The target is phosphoglycolate phosphatase, and the binder is a minibinder of 77 residues.

Target sequence: MRMIEAILFDLDGVLINSFESWYHAFNEMLRAYDKEEMGRAEFREKCWGPDLEHNLADLNLSEEAGKYCITEQLKLIKLIELFPGTKEVLSRVRDEYKLKVGLVTNTPKENVRGIFEHFQLSNHFDVIVTGDDVKKGKPDAEMVMAACEKLTLKPENVILVGDTEIDFRAAKSAGCAVVGVRAKPEGGERIDTLYDLFSLLTLH
Starting binder sequence, the first template: MAKRKETIRALFLDDDGKLFSGELHIEVEEDDPDADYVNVRYSVRLKGKLYSASGTVPAEEALSPRAADKVLKEALE

The predicted pose of the binder on its target:
Amino acid sequence: MRMIEAILFDLDGVLINSFESWYHAFNEMLRAYDKEEMGRAEFREKCWGPDLEHNLADLNLSEEAGKYCITEQLKLIKLIELFPGTKEVLSRVRDEYKLKVGLVTNTPKENVRGIFEHFQLSNHFDVIVTGDDVKKGKPDAEMVMAACEKLTLKPENVILVGDTEIDFRAAKSAGCAVVGVRAKPEGGERIDTLYDLFSLLTLH
Amino acid sequence: MAKRKETIRALFLDDDGKLFSGELHIEVEEDDPDADYVNVRYSVRLKGKLYSASGTVPAEEALSPRAADKVLKEALE
Repeated sequence: MRMIEAILFDLDGVLINSFESWYHAFNEMLRAYDKEEMGRAEFREKCWGPDLEHNLADLNLSEEAGKYCITEQLKLIKLIELFPGTKEVLSRVRDEYKLKVGLVTNTPKENVRGIFEHFQLSNHFDVIVTGDDVKKGKPDAEMVMAACEKLTLKPENVILVGDTEIDFRAAKSAGCAVVGVRAKPEGGERIDTLYDLFSLLTLH
Repeated sequence: MAKRKETIRALFLDDDGKLFSGELHIEVEEDDPDADYVNVRYSVRLKGKLYSASGTVPAEEALSPRAADKVLKEALE
């Protein structure tokens, strides 16, 4: 049995409801670069979770197209909402449990910065690792390992909270525990809302 | 000797990947306000079993899971 010393959170689909902002930005990029637009179901299945560089490669799109997508998403920040409990959960994890709090997201640094400025989120995190901070995003372990290194912690003392298989594979590859939001990870627990994290954390 | 008693909510992971929480009781023995290190006792009850250990930790980390994990590590194994 070992103590947990930190919780790492994914951003999109976990802390913020950002699906619509990325869905529309991505389709603006597809239109601008003569690609066929995607419906919401196809976008969620194929493009939600992987980093932008991976999605561009799958569609034979350039880095320039990726910069266009980043810029379009920033114009749509008003479509983003915090999930209920985001700020409370981040504060309680730190204040009640004395845990370190990290962000590990495939989202590009520029978009993270814009979102955090809009919602005043920066002060909640001890470490932030974005898609631009690593050579390989999730499901590769690099991002989680980088966060652990910056916190001077071992992965076995860390929980990753994510919402997609990309997160669950990253946690498994890094050797950290995992909690799934609205999804059941192999070897981990499912929660349906961020508030449920505290119900899970009070088990005897 | 002066003792400071604190309680934090602590999280634990077992070998099967199951999460547990418990009240971590922390007793900090004060001696020198300028000391970089303090003596501590950590105790927690998990699944009916009491785990307890004492050690010396950085004063600024006495209430942290990191310091508690280092001191309790052998007892928790």

Every structure described here is a computed model, and every change in binding is a prediction, not a measurement.

In silico, the L63T variant's affinity is on par with the template's. Residue 63 of the binder lies in a loop, and its leucine only grazes K98, a lysine in a loop of the target. Threonine is smaller and more polar, yet it sits in the same place and grazes the same lysine. The likely reason for the flat result is that a side chain with so little contact has little to lose when it shrinks. The template keeps L63.

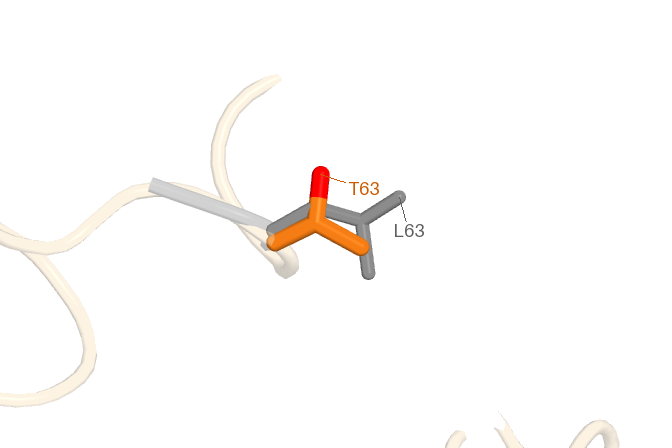
Close-up of L63T, with the old side chain in gray and the new one in orange; target residues would be blue, but none is close enough to be drawn. Each close-up shows one of several predicted models, with close polar atoms joined by dashes; the text counts only contacts that most of the models share.

Swapped into the template, the K73R change is not predicted to alter binding to the target. Residue 73 is on the binder's helix, where the lysine sits near K154 of the target, one positive charge facing another. Arginine is also positive, so the unfavorable pairing remains, which probably explains why so little changes. The model also drops a backbone-to-backbone hydrogen bond between the binder's L76 and the target's M1, at no visible cost to the prediction. The template keeps K73.

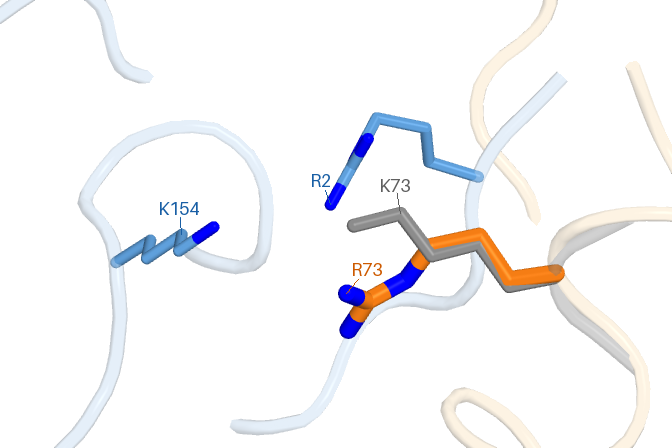
Close-up of K73R on the binder, with target residues R2 and K154.

For this binder, D69Y and L76V together are predicted to hinder binding. Both positions are on the helix. D69 rests against the target's M3 and lies close to E5, where two negative charges meet. Tyrosine removes that clash, keeps the contact with M3 and reaches N157. At position 76, leucine's backbone hydrogen bond to M1 gives way to side-chain contact between valine and the same methionine. The neighboring A68 also loses its hold on M3. One possible reading is that the bulky tyrosine disturbs this stretch of helix, but the edits came as a pair and neither can be blamed alone. Both are dropped.

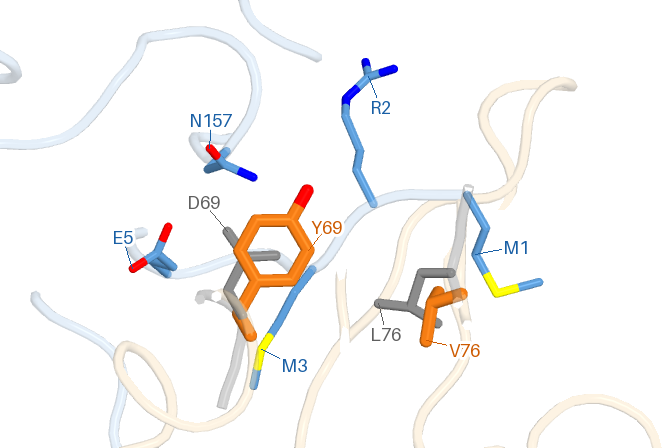
Close-up of D69Y and L76V on the binder, with target residues M1, R2, M3, E5 and N157.

Binding of the target by this binder after R9P is predicted to improve. Residue 9 is in the binder's first strand, opposite the end of a target helix. The arginine there lies along the ring of the target's Y97; proline keeps that contact and adds one with E96. Proline is compact and largely nonpolar, so it may suit the face of an aromatic ring better than a long, flexible, charged chain does. R9P is carried forward, and the template now has P9.

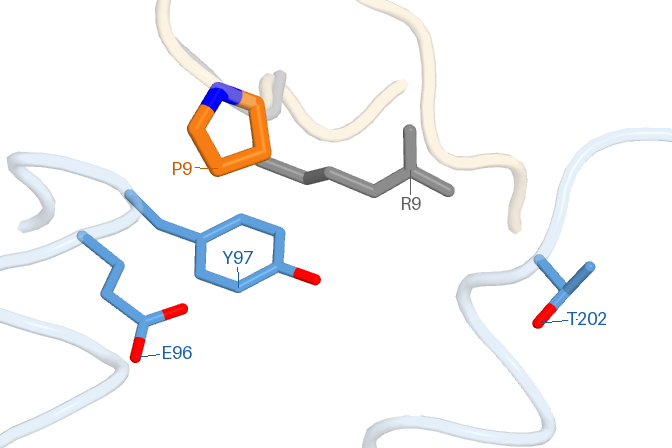
Close-up of R9P on the binder, with target residues E96, Y97 and T202.

F20K on the binder: binding is predicted to fall far below the template's. F20 is in the second strand, and its ring packs against H204, at the very end of the target chain. Lysine gives up that contact and makes only slight ones with L201 and T202. On the helix, P65 also loses its contact with the target's E5. The probable cause is the loss of a broad, nonpolar aromatic surface, which a thin chain ending in a charge cannot replace. The template keeps F20.

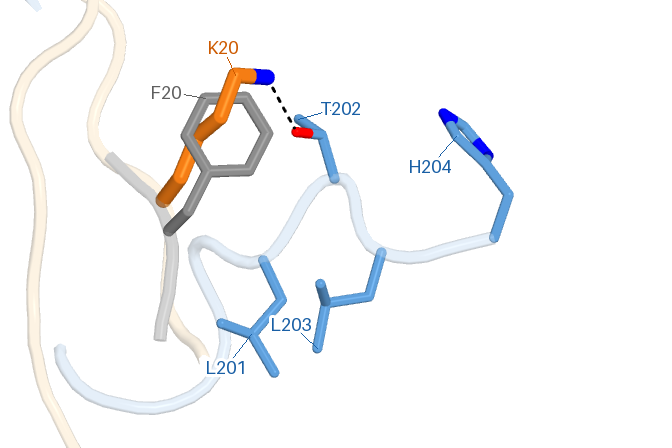
Close-up of F20K on the binder, with target residues L201, T202, L203 and H204.

In silico, the affinity of the L63T variant, now built on the template with P9, again matches that of the template. The contacts are as they were in the first round: leucine grazes the target's K98 from its loop, and threonine does the same. The change at position 9 does not appear to make position 63 any more important, which fits a residue at the margin of the interface. The template still has L63.

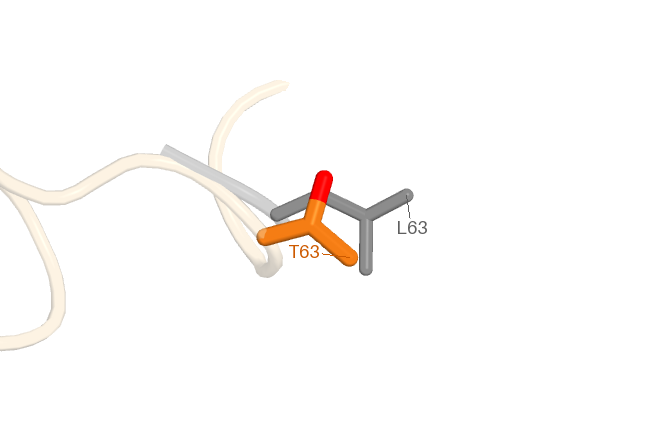
Close-up of L63T on the binder carrying P9, with no target residue close enough to be drawn.

Swapped into the template, F20K and P65A together are predicted to impair binding severely. In the template, F20 packs on the target's H204, while P65, on the helix, touches E5, K98 and L99. With both edits in place, the model cannot position either new side chain with any confidence, so there are no new contacts to interpret. F20K alone has already been predicted to do great harm, and that may account for most of this result. What P65A contributes cannot be told from this pair. Neither edit is kept.

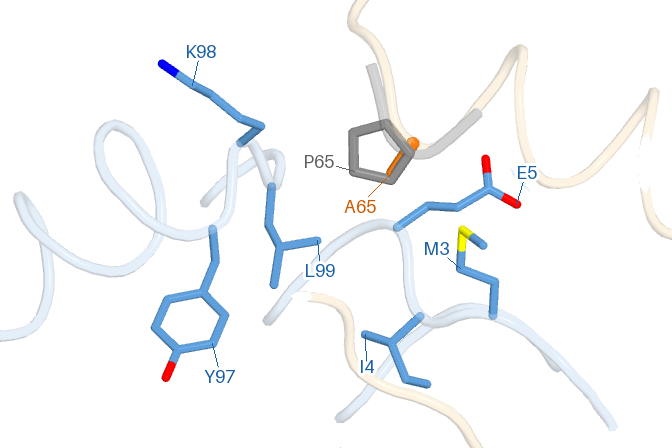
Close-up of P65A on the binder, with target residues M3, I4, E5, Y97, K98 and L99.

For this binder, A10L with F12W is predicted to hinder binding strongly. Both residues are in the first strand. A10 is small and only brushes M3 and Y97 of the target, whereas leucine presses firmly on M3. F12 already covers M1 and M3, and tryptophan extends that cover to R2. R66 even gains a salt bridge with the target's E5, while P65 loses its contacts with E5 and L99. The added contact clearly does not pay. Crowding from two larger side chains in one strand is a plausible reason, though the pair does not show which one matters more. Both edits are dropped.

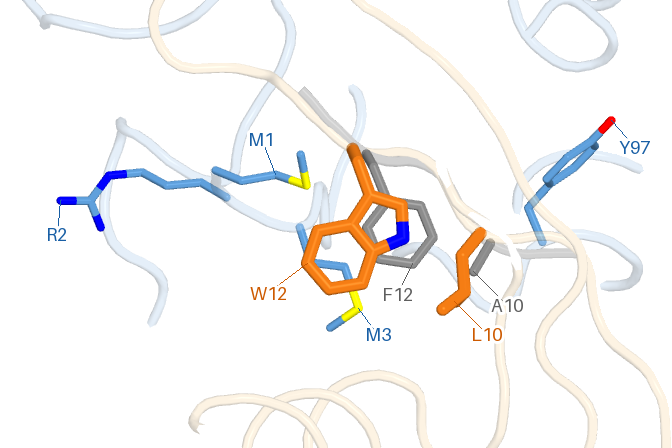
Close-up of A10L and F12W on the binder, with target residues M1, R2, M3 and Y97.

Binding of the target by this binder after D69S is predicted to improve. In the current template, D69 hydrogen-bonds to the backbone of the target's M3, but it also sets its negative charge near that of E5. Serine still touches M3, and it now both packs on E5 and hydrogen-bonds to it. Some contacts disappear elsewhere, among them that of F20 with H204. The gain probably comes from replacing a repulsion with a neutral polar contact. Losing the charge may not be enough in itself, since D69Y, tried alongside L76V, also removes it and fares worse. D69S is carried forward, and the template now has P9 and S69.

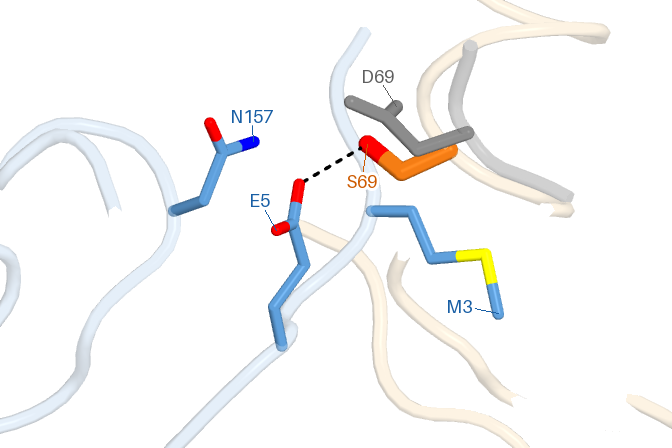
Close-up of D69S on the binder, with target residues M3, E5 and N157.

A68F on the binder: binding is predicted to be down against the template. Residue 68 is on the helix, next to S69, and its small alanine rests on the target's M3. Phenylalanine rests there too. Around it, P65 trades its contact with M3 for one with E5, and R66 gains hydrogen bonds to the backbone of L151 and T152. The list of contacts therefore does not explain the decline. A large ring may simply be too big for a place that alanine fills, but that remains a guess. The template keeps A68.

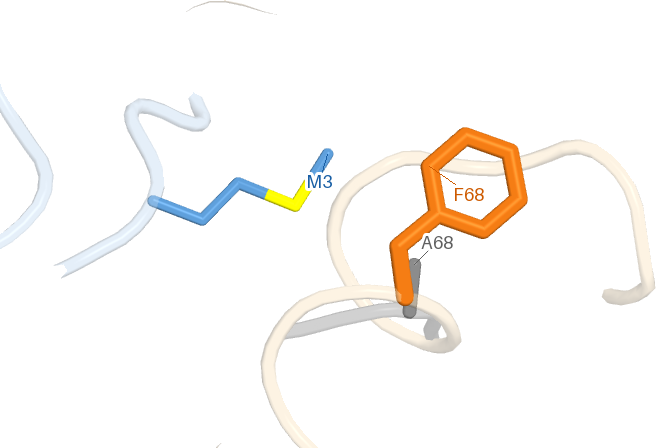
Close-up of A68F on the binder, with target residue M3.

In silico, the L63Y variant's affinity is on par with the template's. This time the loop residue becomes larger and aromatic, not smaller and polar. Even so, tyrosine does no more than graze the target's K98, just as leucine and threonine do. Three quite different side chains give the same prediction, which suggests that position 63 lies too far out for its chemistry to count. The template keeps L63.

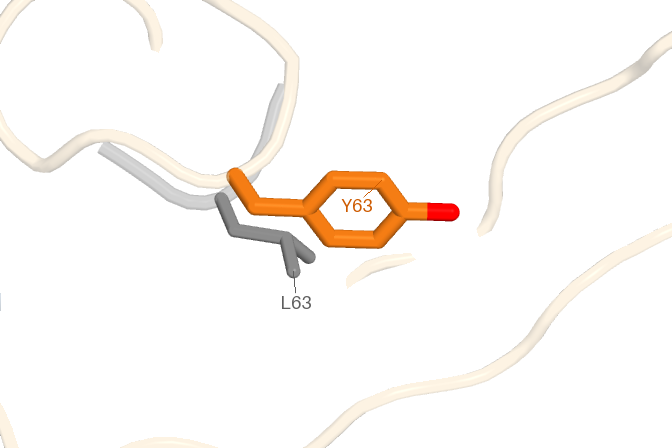
Close-up of L63Y on the binder, with no target residue close enough to be drawn.

Swapped into the template, the F20W change is not predicted to alter binding to the target. In this template F20 lies against the target's M1, and tryptophan turns to H204 instead, the residue that phenylalanine touched in earlier models. Both side chains are large and aromatic, which is probably why one can stand in for the other. The contrast with lysine at the same position is sharp. The template keeps F20.

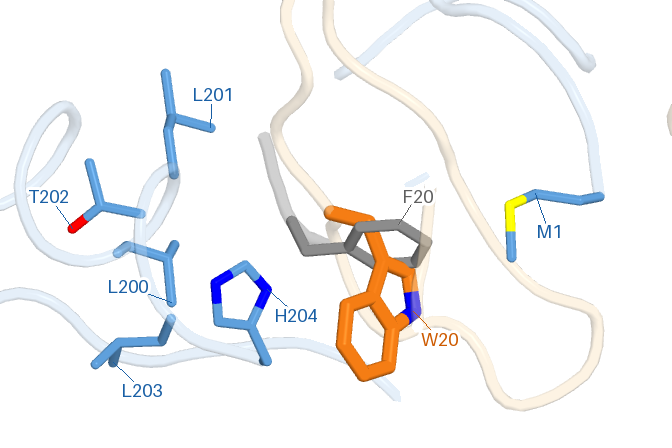
Close-up of F20W on the binder, with target residues M1, L200, L201, T202, L203 and H204.

For this binder, D16S and E77T together are predicted to be binding-neutral. D16 is in a loop and just reaches the target's G187; E77, the last residue of the binder, just reaches M1. Serine and threonine lose even these slight touches. Two negative charges disappear at once without visible effect, most likely because neither is engaged with the target in the first place. Since the edits were made together, small opposing effects cannot be excluded. The template keeps D16 and E77.

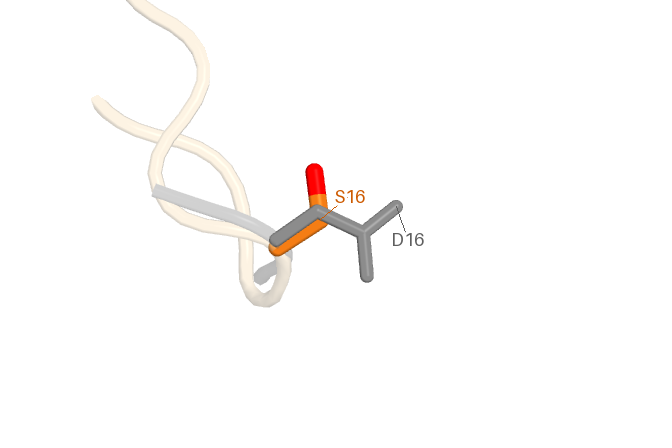
Close-up of D16S on the binder, with no target residue close enough to be drawn.

Binding of the target by this binder after A10V and K47E is predicted to deteriorate. Valine at position 10 brushes M3 and Y97 of the target just as alanine does. K47, in a loop, packs on L203, and glutamate there has no steady contact with the target. L76 also loses its contact with M1, while R66 gains a hydrogen bond to the backbone of T152. The lost contact at position 47 is the most visible change and may be part of the cause, but the pair does not separate it from the effect of valine. Both edits are dropped.

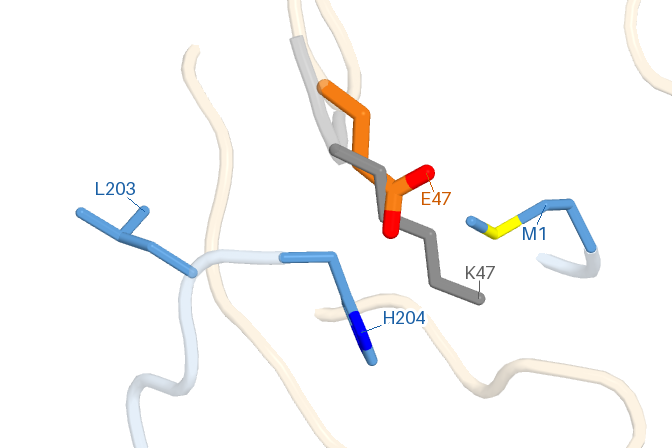
Close-up of K47E on the binder, with target residues M1, L203 and H204.

A10M on the binder: binding is predicted to be far down against the template. Here position 10 changes alone. Alanine only brushes M3 and Y97, while methionine packs on M3 in earnest, and nearby P65 shifts its contact from M3 to E5. More contact again comes with weaker predicted binding, so the likeliest reason is size: the strand seems to have room for a small side chain here and not for a long one. The template keeps A10.

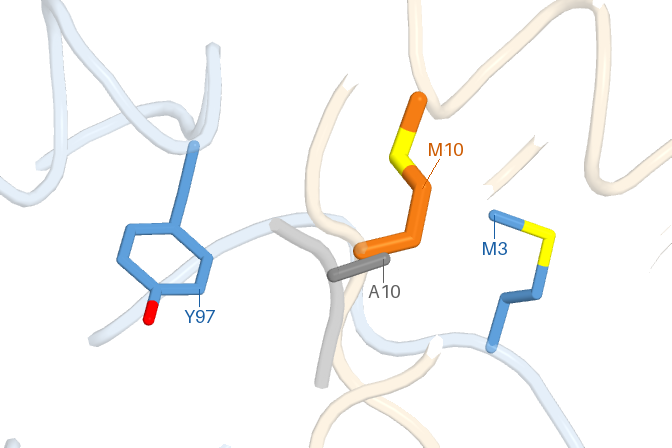
Close-up of A10M on the binder, with target residues M3 and Y97.

In silico, the affinity of the variant with P65A and R66P improves over the template's. Both residues are on the helix. P65 packs on M3, K98 and L99 of the target; alanine keeps only L99 but forms a backbone-to-backbone hydrogen bond with K98. R66 packs on E5, T152 and L153; proline holds E5 and L153 and exchanges T152 for K100. The new backbone bond may help, since proline's backbone is less able to form one, but the two edits are not separated. Both are carried forward.

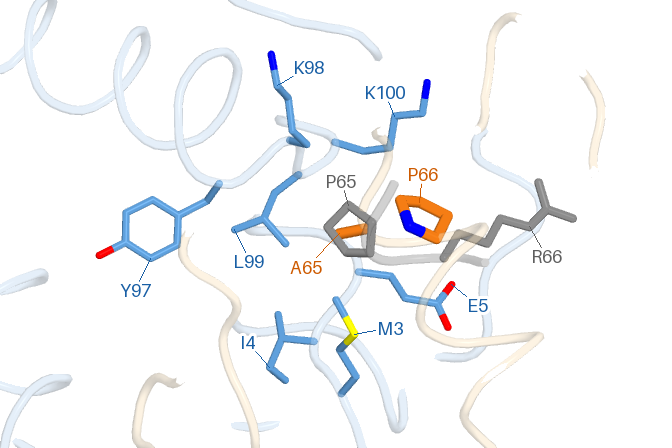
Close-up of P65A and R66P on the binder, with target residues M3, I4, E5, Y97, K98, L99 and K100.

This last variant is the best design overall. It differs from the starting binder by R9P, P65A, R66P and D69S, its predicted binding is far better, and the model places its interface with confidence.

Final binder sequence: MAKRKETIPALFLDDDGKLFSGELHIEVEEDDPDADYVNVRYSVRLKGKLYSASGTVPAEEALSAPAASKVLKEALE

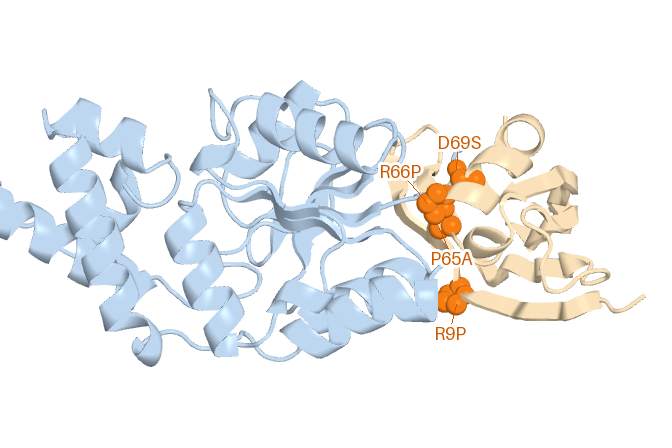
The whole final complex, with the target in pale blue, the binder in pale orange, and the side chains that differ from the start as orange spheres.

What the predictions favor for this target is a binder strand laid along the loop at the start of its chain, with a helix beside it. In the final model, the backbones of L11 and L13 pair with the target's I4 and R2, and their side chains cover nonpolar residues such as I4, L99 and A177. These two leucines were never varied, so their importance is read from contacts alone. Position 9, facing Y97, favors compact, nonpolar proline over arginine. Position 10 calls for a small residue: methionine alone is costly, and leucine and valine appear only in pairs that also lose. Position 20 needs a large aromatic side chain, phenylalanine or tryptophan, and lysine there is the clearest thing to avoid.

On the helix, position 69 lies near the target's E5 and favors small, neutral, polar serine over aspartate. Position 68 favors alanine over phenylalanine. Alanine at 65 and proline at 66 are favored as a pair, with their shares unknown. A positive residue at 47 may be worth keeping, though glutamate was tried there only alongside another edit. Position 63 tolerates leucine, threonine or tyrosine, and so is better used for other needs of the protein than for affinity. The broadest lesson is that more contact is not always better: at position 10, a side chain that touches the target more is predicted to bind it less.